# Side-chain mutations in a minibinder against zebrafish EIF1AD

The target was the S1-like domain of the probable RNA-binding protein EIF1AD from Danio rerio.

Target sequence: TKRKHVVKEVLEDYVTPTEDQQIMRVLGSNGNNLHEAVTGSGERFLLSMPTKFRKNIWIKRGDFVIVDPIKEGGKVKGEISFILY

Starting binder sequence: HKLRIRLIILFIVQALVEQAEKILAKKDTKDMRKVLKQLLLLRKKVIATGDFKKIRKRYRRAYRVAFKSGILKKSKKLSEYFGFVRMLIDEGLQ

Structure prediction before any mutation:
Amino acid sequence: TKRKHVVKEVLEDYVTPTEDQQIMRVLGSNGNNLHEAVTGSGERFLLSMPTKFRKNIWIKRGDFVIVDPIKEGGKVKGEISFILY
Amino acid sequence: HKLRIRLIILFIVQALVEQAEKILAKKDTKDMRKVLKQLLLLRKKVIATGDFKKIRKRYRRAYRVAFKSGILKKSKKLSEYFGFVRMLIDEGLQ
């Protein structure tokens, strides 16, 4: 049926996270191309938005993203790699 | 709106399936086979229906098996992704 076909198509089109990546949910913008996000356990992180996304992409509270970790010692703990539309 | 929630649930459940498969490939245990079976049943339910009450029922079964196995203490990813699925199911029921 149409609904079953749409659901199957989503699975074919979406990339799931790799071993080093994780899924987070956006809480809001922090300015300076930074966004606050939360894990499924409630842990909060600051994420950078890569320049390639900045001009053409709007993310908002409630959106889900795939995150690459940033291992440098700082407030920004990850970088957005993929946005679930 | 509810279709979008269901599609995100499906994406995260697929991520749960893949994580469970990776764990099994590293160490094959009966408990982890049971967890994977329940995740596959959950995925099938999400594909088959937009009824969030039915999805919640299947989710609760999968979560109980995962909890009893102890894997949620050993895998932060599984624990967090189960948490996201629960949150989204609750939103779909509002």
């Amino acid at each position: 049926t149409k609904r079953k076909h749409v659901v199957k198509e989503v699975l074919e089109d979406y990339v799931t996270p790799t071993e080093d990546q994780q899924i987070m949910r956006v809480l809001g913008s922090n300015g300076n191309n930074l966004h606050e996000a939360v894990t499924g356990s409630g842990e909060r992180f600051l994420l950078s938005m890569p320049t390639k996304f900045r001009k053409n992409i709007w993310i908002k509270r409630g959106d889900f993203v795939i995150v690459d970790p940033i291992k440098e010692g700082g407030k920004v703990k990850g970088e957005i790699s993929f946005i679930l539309y | 709106h509810k279709l979008r929630i269901r599609l995100i649930i499906l994406f995260i459940v697929q991520a749960l399936v893949e994580q469970a498969e990776k764990i099994l490939a590293k160490k094959d245990t009966k408990d982890m086979r049971k967890v994977l079976k329940q995740l596959l049943l959950l995925r099938k339910k999400v594909i088959a229906t937009g009824d969030f009450k039915k999805i919640r029922k299947r989710y609760r079964r999968a979560y109980r098996v995962a909890f009893k196995s102890g894997i949620l203490k050993k895998s932060k990813k599984l624990s967090e992704y189960f948490g996201f699925v629960r949150m989204l199911i609750d939103e779909g029921l509002q």

All structures and changes in binding described here came from computation, and none was measured.

## Variant 1: glutamate 80 to leucine, phenylalanine 84 to serine

In binder helix 4, Glu80 hydrogen-bonded to the target's Thr39 and Ser41, while Phe84 lay against target Ile23, Met24, Arg25, Thr39, Gly40 and Phe64. With leucine and serine in their places, predicted binding was far weaker than for the starting design, which remained the current lead.

The variant could not be placed reliably on the target. Losing both a broad aromatic contact and its neighboring hydrogen bonds probably removed an anchor, although the two effects could not be separated.

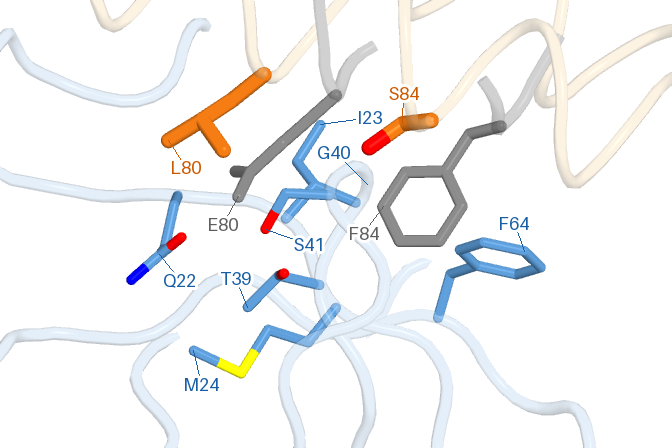
Binder phenylalanine 84 to serine and glutamate 80 to leucine near target Ile23, Thr39, Ser41 and Phe64, with old side chains gray, new ones orange and target residues blue. Each close-up shows one of several predicted models, with close polar atoms joined by dashes; only those that persist from model to model count as bonds in the text.

## Variant 2: arginine 4 to tryptophan, lysine 77 to tyrosine

Arg4, in binder helix 1, formed a salt bridge with target Asp63 and sat near the like charge of target Lys60. Lys77, in helix 4, hydrogen-bonded to the target backbone at Thr18, Glu19 and Gln21. The prediction for this pair of aromatic replacements was that binding went down, so the lead was unchanged.

Trp4 rested on target Phe64, and Tyr77 bonded to the backbone of target Pro17. These contacts apparently did not repay the polar interactions given up.

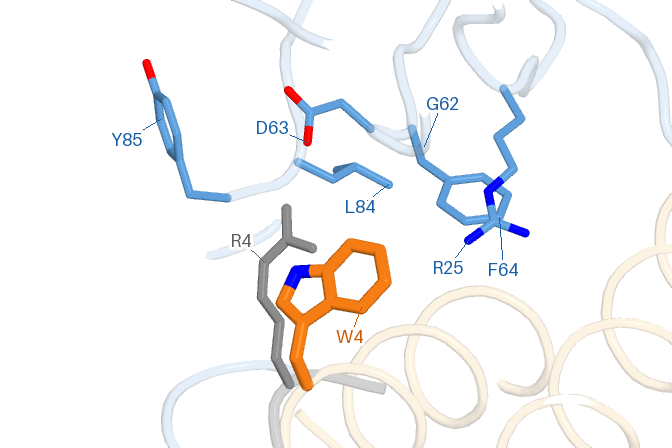
Binder arginine 4 to tryptophan, with target Asp63, Phe64, Leu84 and Tyr85.

## Variant 3: phenylalanine 11 to tyrosine, glutamine 19 to asparagine

In binder helix 1, Phe11 nestled among target Tyr14, Ile23, Ile66 and Leu84, whereas Gln19 only grazed target Glu19. The mutated binder was predicted to bind about as well as the current lead, and neither mutation was kept.

Tyr11 retained the ring's contacts and added hydrogen bonds with target Tyr14 and Val15, while Asn19 had no lasting partner. Binder Ala15 lost its contact with target Pro17, so gains and losses may have cancelled.

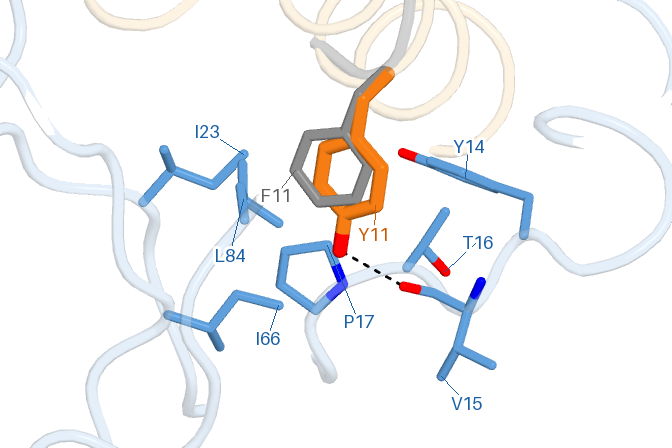
Binder phenylalanine 11 to tyrosine, with target Tyr14, Val15, Pro17, Ile23 and Leu84.

## Variant 4: lysine 77 to tyrosine

Binder Lys77, which bonded to the target backbone around Glu19, was now changed alone. When tyrosine was introduced, computed binding held roughly steady, and the starting design stayed in the lead.

The ring leaned on target Gln22, perhaps compensating for the lost hydrogen bonds. This suggested that the decline in variant 2 arose from the tryptophan at position 4, or from the combination.

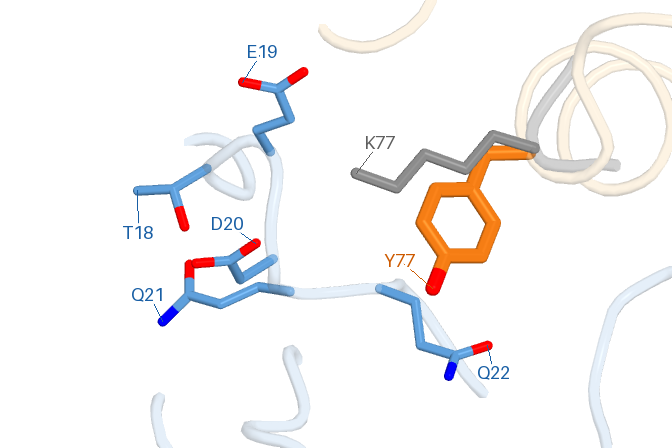
Binder lysine 77 to tyrosine, beside target Thr18 through Gln22.

## Variant 5: phenylalanine 11 to glutamine

Binder Phe11 occupied the largely hydrophobic patch formed by target Tyr14, Ile23, Ile66 and Leu84. With glutamine in its place, predicted binding was stronger, and this variant became the current lead.

Gln11 touched target Val10, Tyr14 and Leu84, made a backbone hydrogen bond with Tyr14, and bonded to the backbone of target Tyr85. A flexible amide plausibly suited this site because it could pack while reaching a backbone group that neither aromatic residue had engaged.

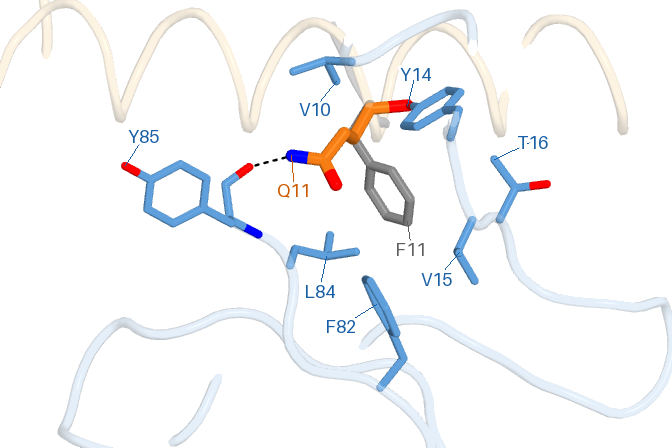
Binder phenylalanine 11 to glutamine, with target Val10, Tyr14, Leu84 and Tyr85.

## Variant 6: lysine 26 to tyrosine

Lys26, in binder helix 1, made only glancing contact with target Glu19. For tyrosine here, the computed result was essentially flat, and the mutation was not carried forward.

Tyr26 found no consistent partner, so the position was probably too peripheral for a ring to matter.

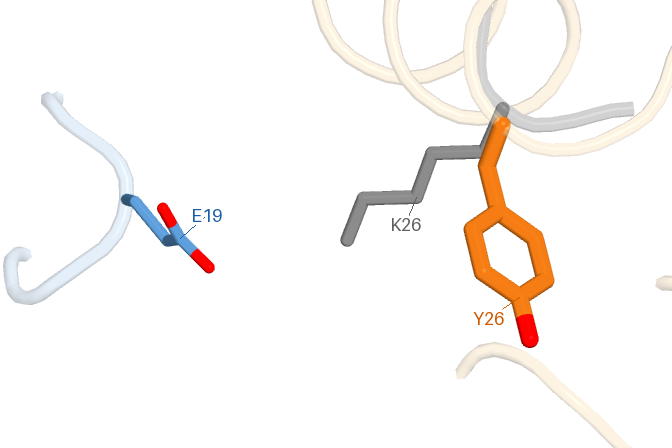
Binder lysine 26 to tyrosine, with target Glu19.

## Variant 7: leucine 7 to methionine, isoleucine 12 to tryptophan

In binder helix 1, Leu7 met Val7 and Val10 of the target's helix. Ile12 touched target Phe64 and had a backbone hydrogen bond with target Tyr14. Together, the mutations were predicted to make the design bind far worse than the current lead, and both were dropped.

The binder shifted on the target. Met7 had no stable contact, Trp12 pressed against target Leu11, Ile23 and Phe64, and binder Arg4 and Ile8 lost their partners. The bulky indole may have forced this rearrangement, but it was not tested alone.

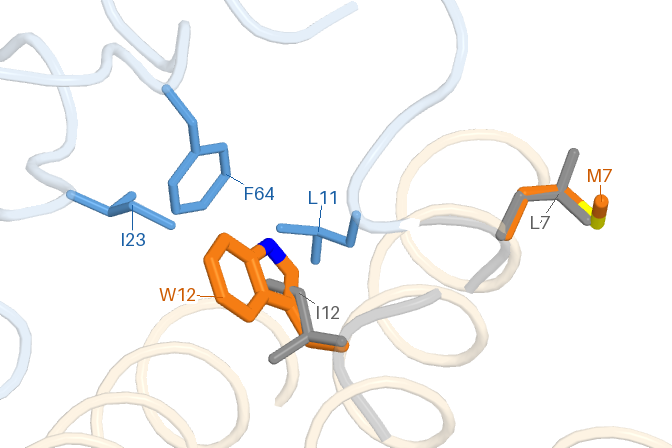
Binder isoleucine 12 to tryptophan and leucine 7 to methionine, with the old binder superimposed on the new pose, near target Leu11, Ile23 and Phe64.

## Variant 8: tyrosine 81 to serine, glutamate 91 to tryptophan

In binder helix 4, Tyr81 lay against target Pro17 and Ile23 and bonded to the Ile23 backbone. Glu91 formed a salt bridge with target Arg25. Introducing serine and tryptophan gave far looser predicted binding, and the lead stood.

No dependable bound arrangement emerged. Serine was presumably too small to replace the ring, and tryptophan could not supply the charge, but either loss might have dominated.

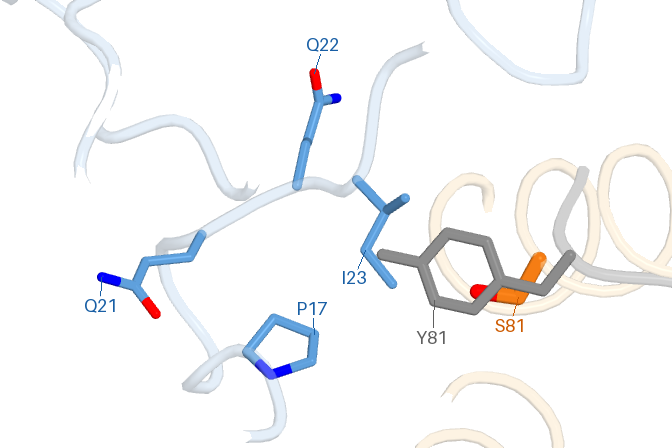
Binder tyrosine 81 to serine, with target Pro17, Gln21, Gln22 and Ile23.

## Variant 9: alanine 15 to isoleucine, glutamate 80 to threonine

Ala15, in binder helix 1, fitted against target Thr16 and Pro17, and binder Glu80 bonded to target Thr39 and Ser41. With both mutations in place, modelled binding was far weaker than for the current lead, so neither was retained.

Ile15 still touched Pro17 and Thr80 touched Thr39, but the glutamate's hydrogen bonds were gone. Threonine was probably too short to make them. Isoleucine may also have crowded the target loop, since binder Gln14 and Glu18 stopped packing against Thr16.

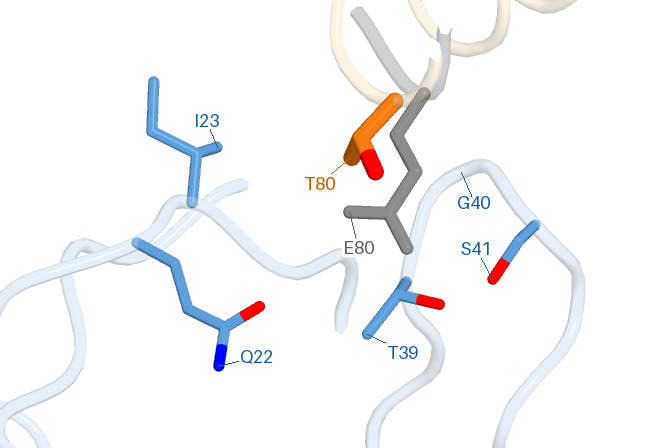
Binder glutamate 80 to threonine, with target Thr39, Gly40 and Ser41.

## Variant 10: leucine 7 to lysine, lysine 22 to arginine

Along binder helix 1, Leu7 contacted target Val7 and Val10, and Lys22 rested against target Glu19. The prediction for lysine and arginine at these positions was that binding went up. Both joined Gln11 in the new lead.

Lys7 lay against target Tyr14 and Tyr85, while Arg22 ran along target Thr18 and Glu19 and bonded to the Pro17 backbone. Lysine's long, positively charged side chain suits aromatic rings, and arginine readily donates hydrogen bonds to carbonyls. Either could have outweighed the packing lost on the target's helix.

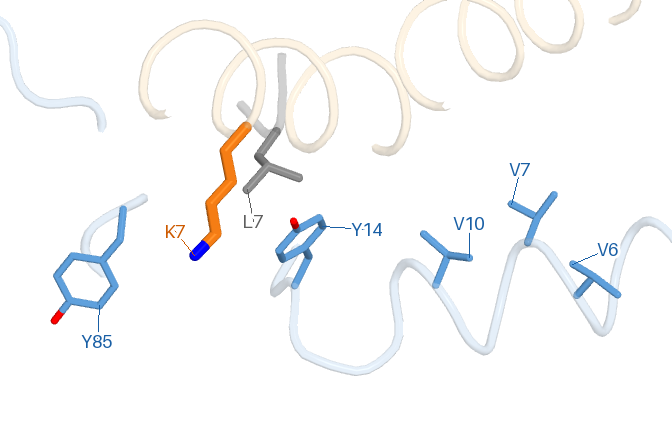
Binder leucine 7 to lysine, with target Val7, Val10, Tyr14 and Tyr85.

## Variant 11: arginine 4 to isoleucine, tyrosine 81 to valine

Binder Arg4 still paired with target Asp63, and binder Tyr81 still covered target Pro17 and Ile23. These branched replacements were predicted to make the design bind worse, and they were discarded.

Neither Ile4 nor Val81 kept a regular contact with the target. Both were probably too short to reach, although their shares of the decline were unresolved.

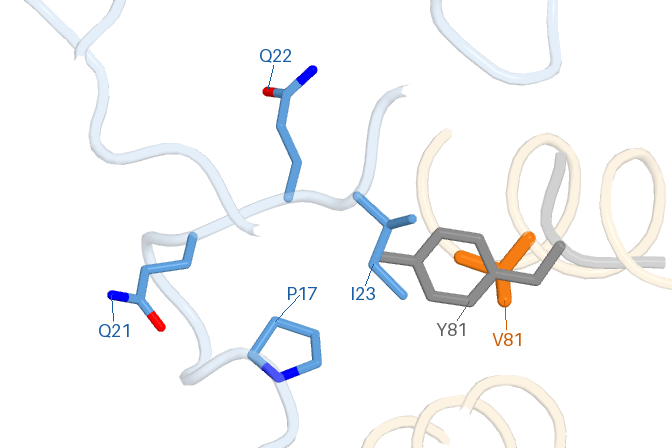
Binder tyrosine 81 to valine, with target Pro17, Gln21, Gln22 and Ile23.

## Variant 12: tyrosine 81 to tryptophan

Binder Tyr81 combined packing with a hydrogen bond to the backbone of target Ile23. When tryptophan was introduced, expected binding stayed about level, and the lead kept its tyrosine.

Trp81 preserved the packing against target Pro17 and Ile23 and bonded to target Gln22 instead. Beside the serine and valine variants, each of which carried a second mutation, this suggested that a large ring mattered more than the particular hydrogen bond.

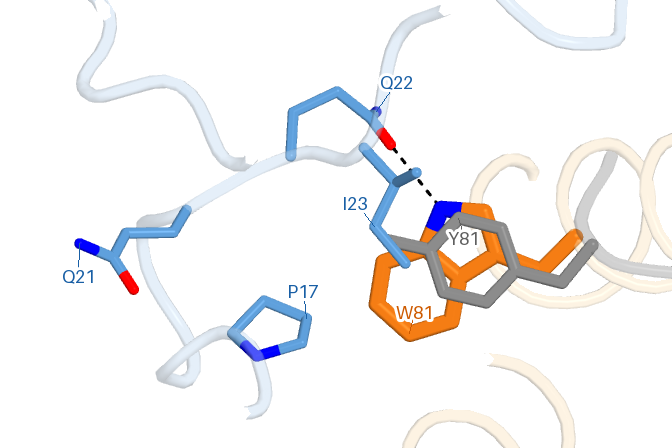
Binder tyrosine 81 to tryptophan, with target Pro17, Gln21, Gln22 and Ile23.

## Variant 13: glutamine 11 to leucine, methionine 87 to serine

Binder Gln11 touched target Tyr14 and Leu84 and bonded to the Tyr85 backbone, while Met87, in helix 4, merely brushed target Arg25. With leucine and serine in place, predicted binding was slightly weaker than for the current lead, which was retained.

Leu11 kept only the Tyr14 contact, and Ser87 had no persistent partner. The small decline was consistent with a useful amide at position 11, though the serine may have contributed.

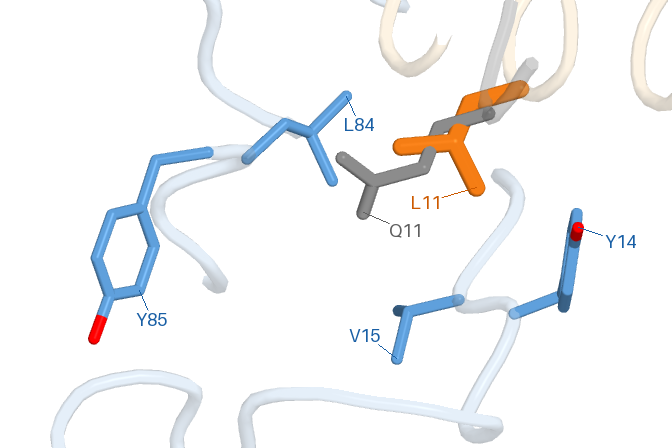
Binder glutamine 11 to leucine, with target Tyr14, Val15, Leu84 and Tyr85.

## Variant 14: glutamate 18 to alanine, glycine 83 to asparagine

Glu18, in binder helix 1, hydrogen-bonded to target Thr16, whereas Gly83, in helix 4, had no regular target contact. For this pair, computed binding was up, and the variant became the lead.

Ala18 gave up the Thr16 contact, but Asn83 settled against target Gly40 and bonded to its backbone. That new contact may explain the gain. Adding alanine and removing glycine can also stabilize helices, so neither mutation could take sole credit.

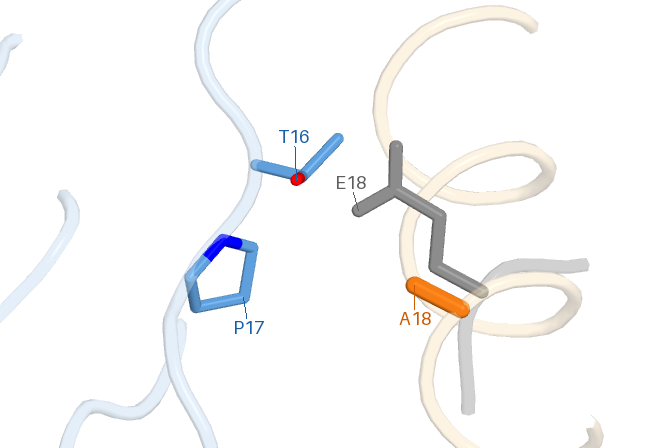
Binder glutamate 18 to alanine, with target Thr16 and Pro17.

## The final design and the target's preferences

Variant 14 was the best overall, with a confidently modelled interface and far better predicted binding than the start. It carried leucine 7 to lysine, phenylalanine 11 to glutamine, glutamate 18 to alanine, lysine 22 to arginine and glycine 83 to asparagine.

Final binder sequence: HKLRIRKIILQIVQALVAQAERILAKKDTKDMRKVLKQLLLLRKKVIATGDFKKIRKRYRRAYRVAFKSGILKKSKKLSEYFNFVRMLIDEGLQ

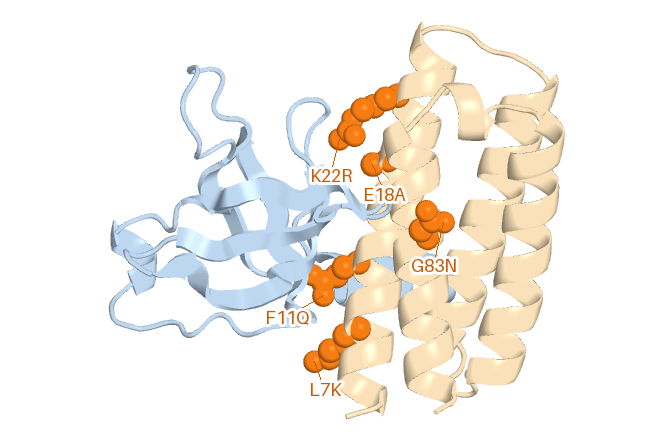
The final complex, with the target pale blue, the binder pale orange and side chains differing from the start as orange spheres.

On binder helix 4, the predictions favored an aromatic center: Phe84 across the target's strands, and tyrosine or tryptophan at 81 against target Pro17 and Ile23. Polar residues surrounded it, with Glu80 and Asn83 bonding to target Thr39 through Ser41, and Lys76 and Glu91 pairing with target Glu43 and Arg25, respectively.

On helix 1, they favored long polar side chains: most clearly Gln11, reaching the backbone of target Tyr85, and also Lys7 and Arg22 as a pair. Compact hydrophobic residues completed this face, with Ile8 and Ile12 on target Phe64 and Ala15 on target Pro17.

The predictions argued against shortening binder positions 80, 81 or 84, enlarging 12 or 15, or making position 4 hydrophobic, although each warning rested on paired mutations.